# Minibinder mutations against a HicB-like antitoxin

Target, a HicB-like antitoxin: MNYTATVTREGDMWLAEVPGLPGAHAYARTLSRLREELTDAVILSADLDDDADVGIEFQLDPKSTNQLIIDAFEVARQRVALRDKECQVVRQTAAVAKKLIADGWSVRDAAGALDVTPGRISQLVKQ

Starting binder: MDEEQKELIELVREYAEEGSFRTKSQQAYLASMANRFLFKNRSKLSKETRKKYRKLIAEIVEKDNKKFPEELEELIEIIEEIVN

In silico complex, binder last:
Amino acid sequence: MNYTATVTREGDMWLAEVPGLPGAHAYARTLSRLREELTDAVILSADLDDDADVGIEFQLDPKSTNQLIIDAFEVARQRVALRDKECQVVRQTAAVAKKLIADGWSVRDAAGALDVTPGRISQLVKQ
Amino acid sequence: MDEEQKELIELVREYAEEGSFRTKSQQAYLASMANRFLFKNRSKLSKETRKKYRKLIAEIVEKDNKKFPEELEELIEIIEEIVN
């Protein structure tokens, strides 16, 4: 289950809430502790099993005015987007590698075309 | 009475007082304390009582600073029932 949490910084503390889940609030000195506490709060508020797999995406409160925090969250968003794109390309590479081998290409030619090592082609095809 | 239990009851009474202004930080702190307490003790409560607790906490945390003595007393009774 994935939830989006609105995050605010006040003084040396972080605050979080999950819109649409009444009472799902957290208050902690670090973002790591904030995530732990909000996860527990979500399990309680959504009446989930104790071992539920809860994903939480932090989103900075749009009313925030601290430019350093705004910049940090924006850079983090860009880093996540790059990782997602990289995962997409890896999946596409595996799919094309399998088709090339099935069409009779050698491992070396498939590697050359996809710009990966021959060992990587062998690994991807066995998945 | 457990010290954490006593502190939570005192916090609930303080934040529920008529005329008190609650900042977002104070709301989050109350919710955090209440959620920790409930999560720690969730096996001691029925599903119905846990749902009632969550609803009452949400009302106190998220409502304007309005008088809600009946809800406050009900919440305190639930907290007090979590004994030993």

All structures and binding outcomes here are in silico predictions from a model, not measurements.

## Step 1: Q27R/F39R

Q27R/F39R decreased predicted binding relative to the starting design, the initial baseline. In the binder's second helix, Gln27 had made no steady target contact, while Phe39 had rested against the target's helical residues Asp40, Ile43 and Leu44. The variant could not be placed reliably on the target, so contacts offered no explanation, and it was dropped.

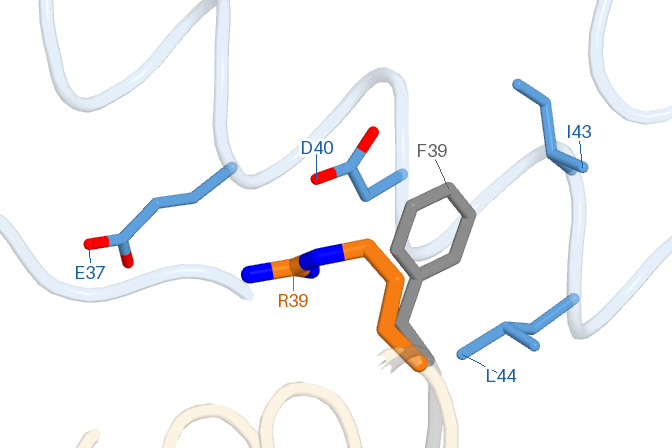
F39R laid onto the earlier design's pose near target Asp40, Ile43 and Leu44, with the old side chain gray, the new one orange and target residues blue. The close-ups each come from a single predicted structure, whose polar contacts are dashed; the text counts only contacts that most of the models share.

## Step 2: A28S/L38V

Modelled binding after A28S/L38V was far better than the baseline's. In helix 2, Ala28 had packed against the target's strand residues Leu15 and Tyr27, whereas Ser28 lay against target His25 and hydrogen-bonded to it. Val38 kept the contact Leu38 had made with target Leu44.

Binder Ser32 gained a hydrogen bond to the target's Tyr27 backbone, and binder Tyr53 and Arg54 picked up target Leu44 and Ser45, although binder Glu62 lost its bond to His25. The helices may have seated better, but neither mutation could be credited alone. Both entered the baseline.

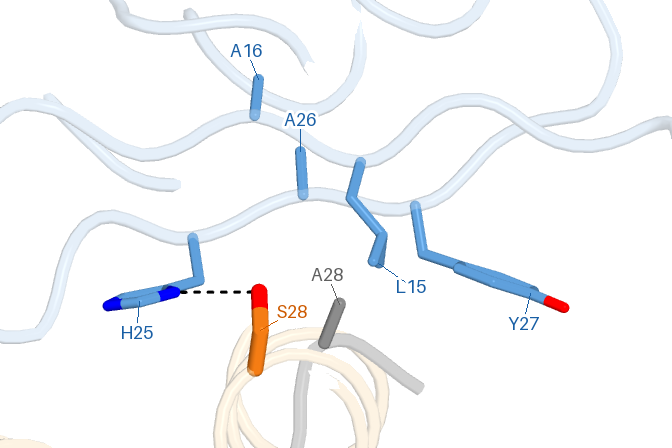
A28S beside target Leu15, His25 and Tyr27.

## Step 3: F39I/A58E

F39I/A58E was predicted to reduce affinity. Ile39 held target Asp40 and Leu44 but lost Ile43, and binder Asn35 came away from target Ala41 and Leu44. In helix 3, Glu58 packed against target Pro22 as Ala58 had. Isoleucine may have been too short to replace the ring, or a carboxylate may have suited the nonpolar proline poorly. The baseline stayed.

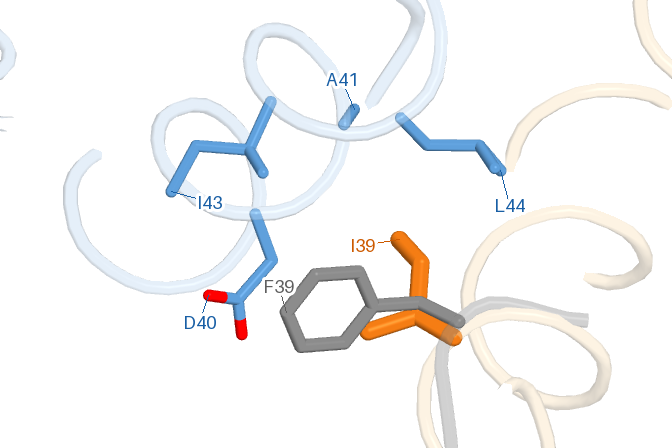
F39I beside target Asp40, Ile43 and Leu44.

## Step 4: R22P/F39R

The complex with R22P/F39R was predicted to be about as tight as the baseline's. Binder loop position 22 made no steady target contact as either residue. Arg39 kept all three of Phe39's packing partners and added salt bridges to target Asp40 and Asp50, plus a hydrogen bond to the Asp50 backbone. Elsewhere, binder Ser28 lost its bond to target His25.

Arginine's long aliphatic stem and charged tip plausibly suited this greasy patch with acidic edges, so step 1 could not be blamed simply on Arg39. Neither mutation was kept.

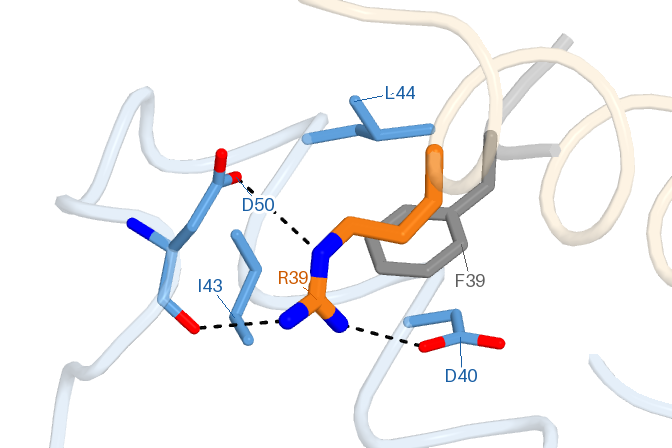
F39R beside target Asp40, Ile43, Leu44 and Asp50.

## Step 5: R54F/V61N

R54F/V61N greatly underperformed the baseline in the predictions. In helix 3, Arg54 had formed a salt bridge with the target's loop residue Asp47. Phe54 gave that up and lay against target Pro22, Gly23, Leu44 and Ser45, while Asn61 kept Val61's contact with target His25.

Binder Lys47 and Arg50 paired with Asp47 instead, but binder Ser25 and Ser28 lost their hydrogen bonds to target Glu10 and His25. The ring may have shifted the binder at the expense of the strand contacts. The pair was discarded.

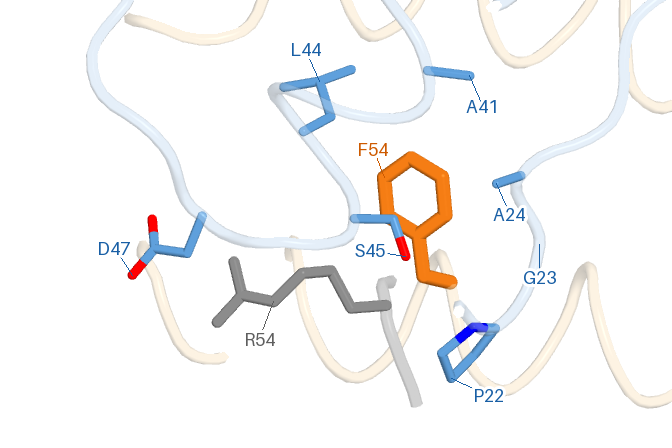
R54F beside target Pro22, Gly23, Leu44, Ser45 and Asp47.

## Step 6: Y53R/V61E

The model gave strongly impaired binding for Y53R/V61E. Binder Tyr53 and Val61 had packed against target Leu44 and His25, respectively, and the variant had no dependable binding pose. Placing charges at two packing positions may have been costly, though there were no contacts to confirm it. The baseline was unchanged.

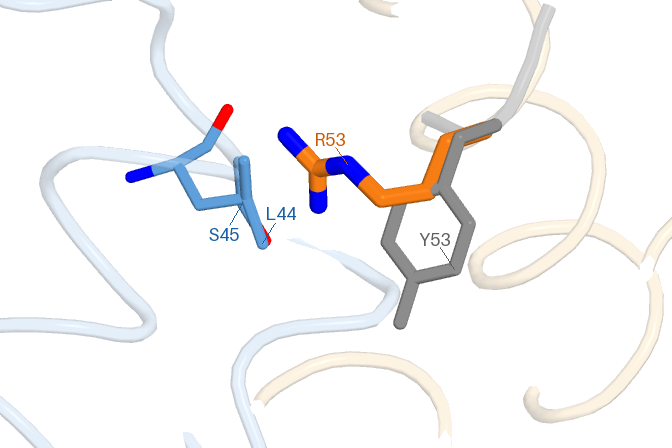
Y53R laid onto the earlier design's pose near target Leu44 and Ser45.

## Step 7: S28L/R42H

S28L/R42H caused a large decrease in predicted binding. Leu28 packed against target Leu15 and His25 without serine's hydrogen bond. In helix 2, His42 touched target Leu44 and hydrogen-bonded to Asp50, replacing Arg42's salt bridge with that aspartate.

Binder Ala31 and Asn35 also lost contacts with target His25. A shorter, mostly neutral histidine was probably a poorer partner for Asp50, though leucine may also have disturbed the fit along the strand. Neither was retained.

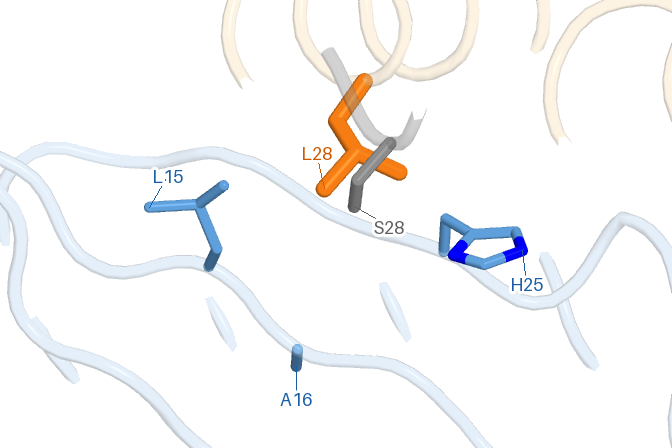
S28L beside target Leu15, Ala16 and His25.

## Step 8: S25E/S28G

Expected binding after S25E/S28G was on par with the baseline's. In helix 2, Ser25 had hydrogen-bonded to target Glu10. Glu25 packed against Glu10 and Leu15, bringing two negative charges together, and Gly28 only grazed target Leu15 and His25. The contacts did not explain the tolerance, but evidently neither serine's hydrogen bond was indispensable. The baseline stayed.

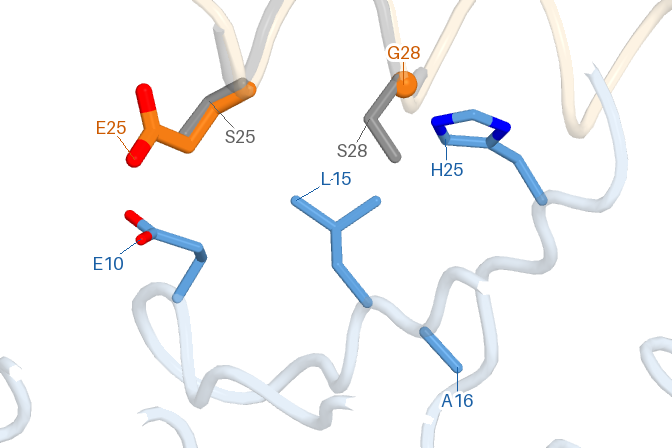
S25E/S28G beside target Glu10, Leu15 and His25.

## Step 9: Y53K/I57L

Y53K/I57L was computed to be strongly affinity-reducing. In helix 3, Lys53 kept little of Tyr53's packing against target Leu44, and Leu57 brushed target Gly23 as lightly as Ile57 had. Binder Asn35 lost its hydrogen bond to the target's His25 backbone, and new polar contacts from binder Arg50, Arg54 and Glu62 did not compensate. A flexible, charged lysine may have been a poor substitute for a ring beside leucine. The pair was dropped.

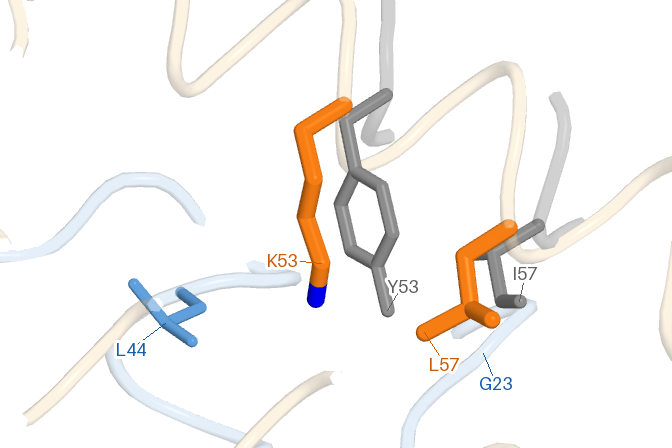
Y53K/I57L beside target Gly23 and Leu44.

## Step 10: F39W/I57R

The modelled complex with F39W/I57R was likely looser than the baseline's. Trp39 kept Phe39's partners, hydrogen-bonded to target Asp40 and reached Asp50. Arg57 hydrogen-bonded to target Ser45 and the Gly23 backbone, while binder Tyr53 lost target Leu44. These mostly added contacts did not account for the decline, and the variant was set aside.

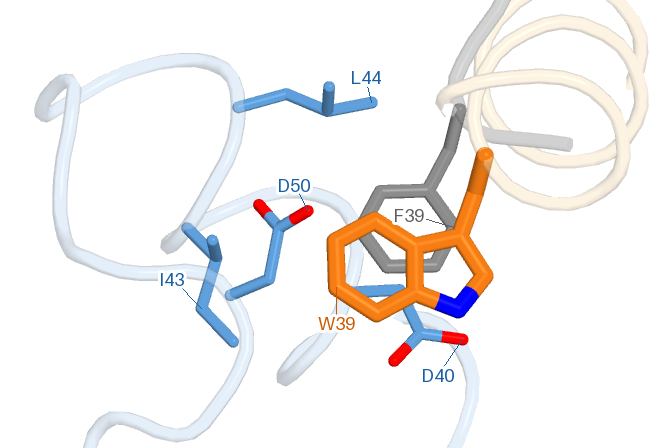
F39W beside target Asp40, Ile43, Leu44 and Asp50.

## Step 11: R36W/I57M

R36W/I57M fell short of the baseline in predicted binding. Arg36, in helix 2, had linked two parts of the target through a salt bridge to Glu37 and a hydrogen bond to the Tyr27 backbone. Trp36 made no lasting target contact. Met57 stayed in marginal contact with target Gly23, and binder Tyr53 lost Leu44. Removing the arginine's polar links was the likelier cost, and neither mutation was kept.

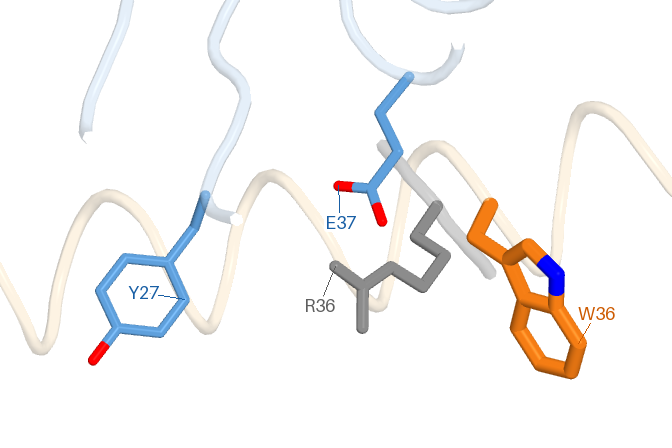
R36W beside target Tyr27 and Glu37.

## Step 12: S32Q/R36N

The model indicated impaired binding for S32Q/R36N. Ser32, in helix 2, had hydrogen-bonded to the backbone of target Ala26 and Tyr27. Gln32 kept only the Tyr27 bond and extended to target Glu37. Asn36 hydrogen-bonded to Glu37 but could not form a salt bridge, and binder Asn35 lost its bond to the target's His25 backbone. The loss of charge pairing and backbone bonds may both have mattered. The baseline stayed.

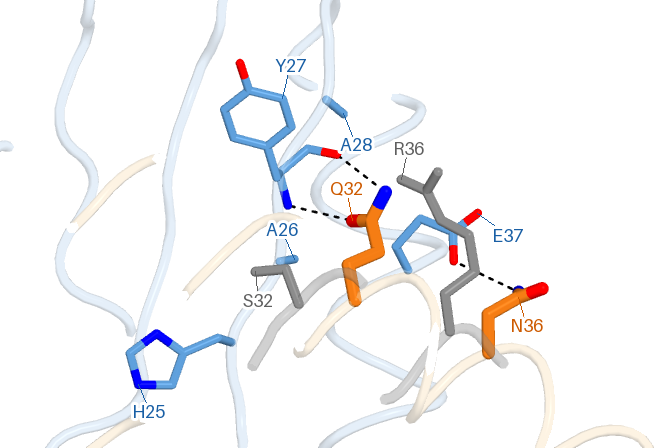
S32Q/R36N beside target Ala26, Tyr27 and Glu37.

## Step 13: S25A/F39V

Predicted binding decreased sharply with S25A/F39V. Ala25 lacked the hydroxyl that had bonded to target Glu10, and Val39, like isoleucine earlier, held target Asp40 and Leu44 but missed Ile43. Since the Glu10 bond had been dispensable in step 8, the shorter side chain at 39 was the more plausible cause. The pair was discarded.

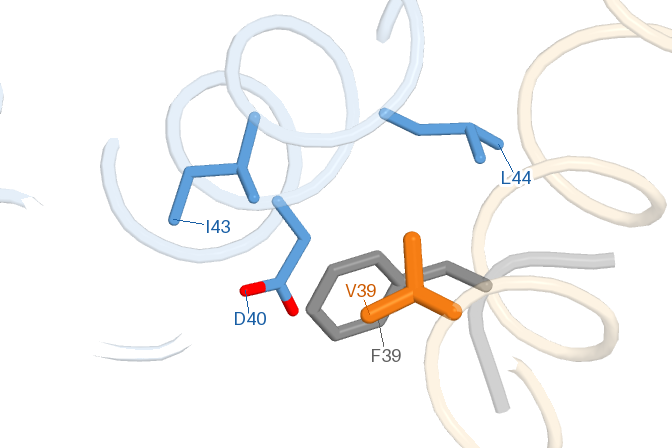
F39V beside target Asp40, Ile43 and Leu44.

## Step 14: S32R/F39L

Computed binding after S32R/F39L was far worse than the baseline's. Leu39 kept all of Phe39's partners. Arg32 lost serine's backbone hydrogen bonds, lay against target Glu37 and came close to the like-charged target Arg33. Binder Ser25, Ser28 and Ala31 also lost contacts with target Glu10 or His25, suggesting that a long cation at 32 pushed helix 2 off the strands. Neither mutation was carried forward.

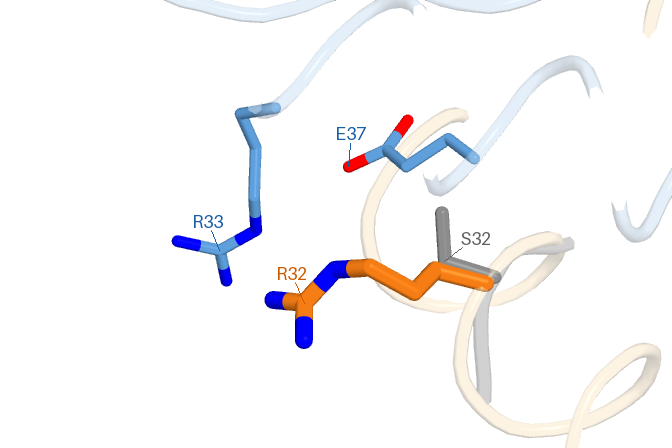
S32R beside target Arg33 and Glu37, with the old binder laid onto the new pose.

## Step 15: S32L/Y53W

S32L/Y53W was predicted to be strongly affinity-reducing. It removed the binder hydroxyl that had bonded to the target's Ala26 and Tyr27 backbone and enlarged the ring beside target Leu44. The model found no reliable placement, so crowding at either site remained only a possibility. The baseline was unchanged.

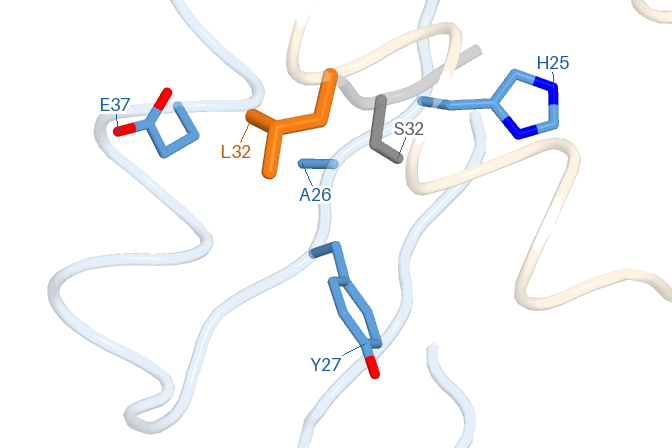
S32L beside target Ala26, Tyr27 and Glu37.

## Step 16: S28Y/V61T

The modelled complex with S28Y/V61T was likely tighter than the baseline's. Where Ser28 had engaged target His25, Tyr28 spread across target Leu15, Ala16, Glu17, His25 and Tyr27. Thr61 retained valine's His25 contact, packed against target Gly23 and hydrogen-bonded to its backbone. Binder Lys24 gained target Leu15, while binder Ser32 and Tyr53 lost packing against Ala26 and Leu44.

A flat ring may have covered the strands better than leucine had, and threonine offered valine's shape with a hydrogen-bond donor. Their contributions could not be separated, and both entered the baseline.

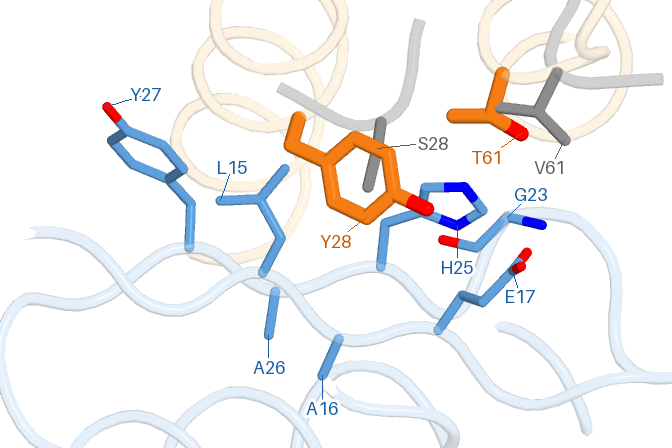
S28Y/V61T beside target Leu15, Glu17, Gly23, His25 and Tyr27.

## Step 17: Y53F/I57M

Y53F/I57M roughly matched the new baseline in predicted binding. Binder Tyr53 by now only skimmed target Leu44, and Phe53 did the same, suggesting that the hydroxyl added little. Met57 touched target Gly23 more lightly than Ile57 had, and binder Arg36 lost its packing against target Glu37. Neither mutation was adopted.

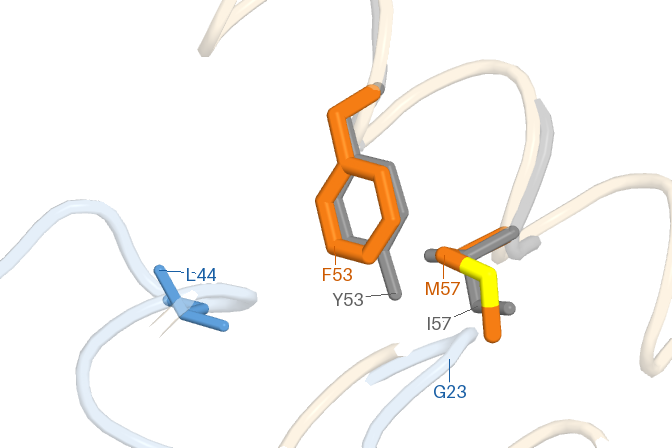
Y53F/I57M beside target Gly23 and Leu44.

## Final design

The best design came from step 16. It carried A28Y/L38V/V61T relative to the start, was predicted to bind far better, and had a confidently modelled interface.

Final binder: MDEEQKELIELVREYAEEGSFRTKSQQYYLASMANRFVFKNRSKLSKETRKKYRKLIAEITEKDNKKFPEELEELIEIIEEIVN

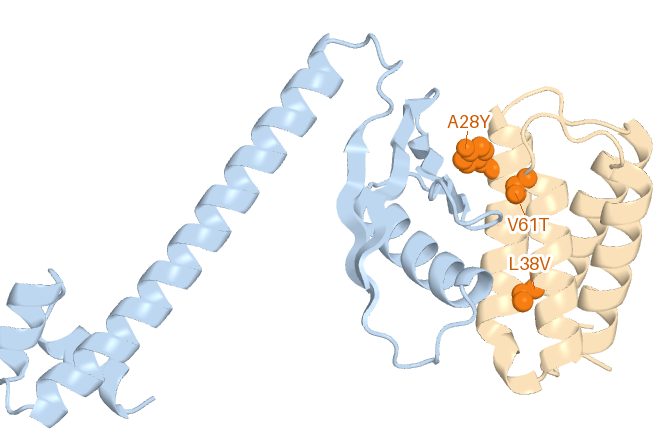
The whole final complex, with the target pale blue, the binder pale orange and side chains differing from the start as orange spheres.

## What the predictions favored

Because mutations came in pairs, these preferences were inferences. Helix 2 of the binder carried most of the interface. Against the target's strands, the predictions favored a broad aromatic, Tyr28, over Leu15, His25 and Tyr27, along with small residues at binder positions 31 and 32 and Asn35 bonding to the target backbone. Every variant that enlarged Ser32 lost ground.

Against the target's helix, they favored Val38 beside Leu44 and Phe39 spanning Asp40, Ile43 and Leu44. Arginine at 39 was tolerated in one pairing, whereas variants with isoleucine, valine, leucine or tryptophan there all declined. Binder Arg36, Arg42 and Arg54 paired with target Glu37, Asp50 and Asp47, respectively, and every variant replacing one had weaker predicted binding.

In helix 3, the predictions favored tyrosine or phenylalanine at 53, alanine at 58 against target Pro22, and threonine at 61 bonding to the target's Gly23 backbone. The changes to avoid were bulk at 32, short branched side chains at 39, charge or tryptophan at 53, asparagine or glutamate at 61, and removal of those three arginines.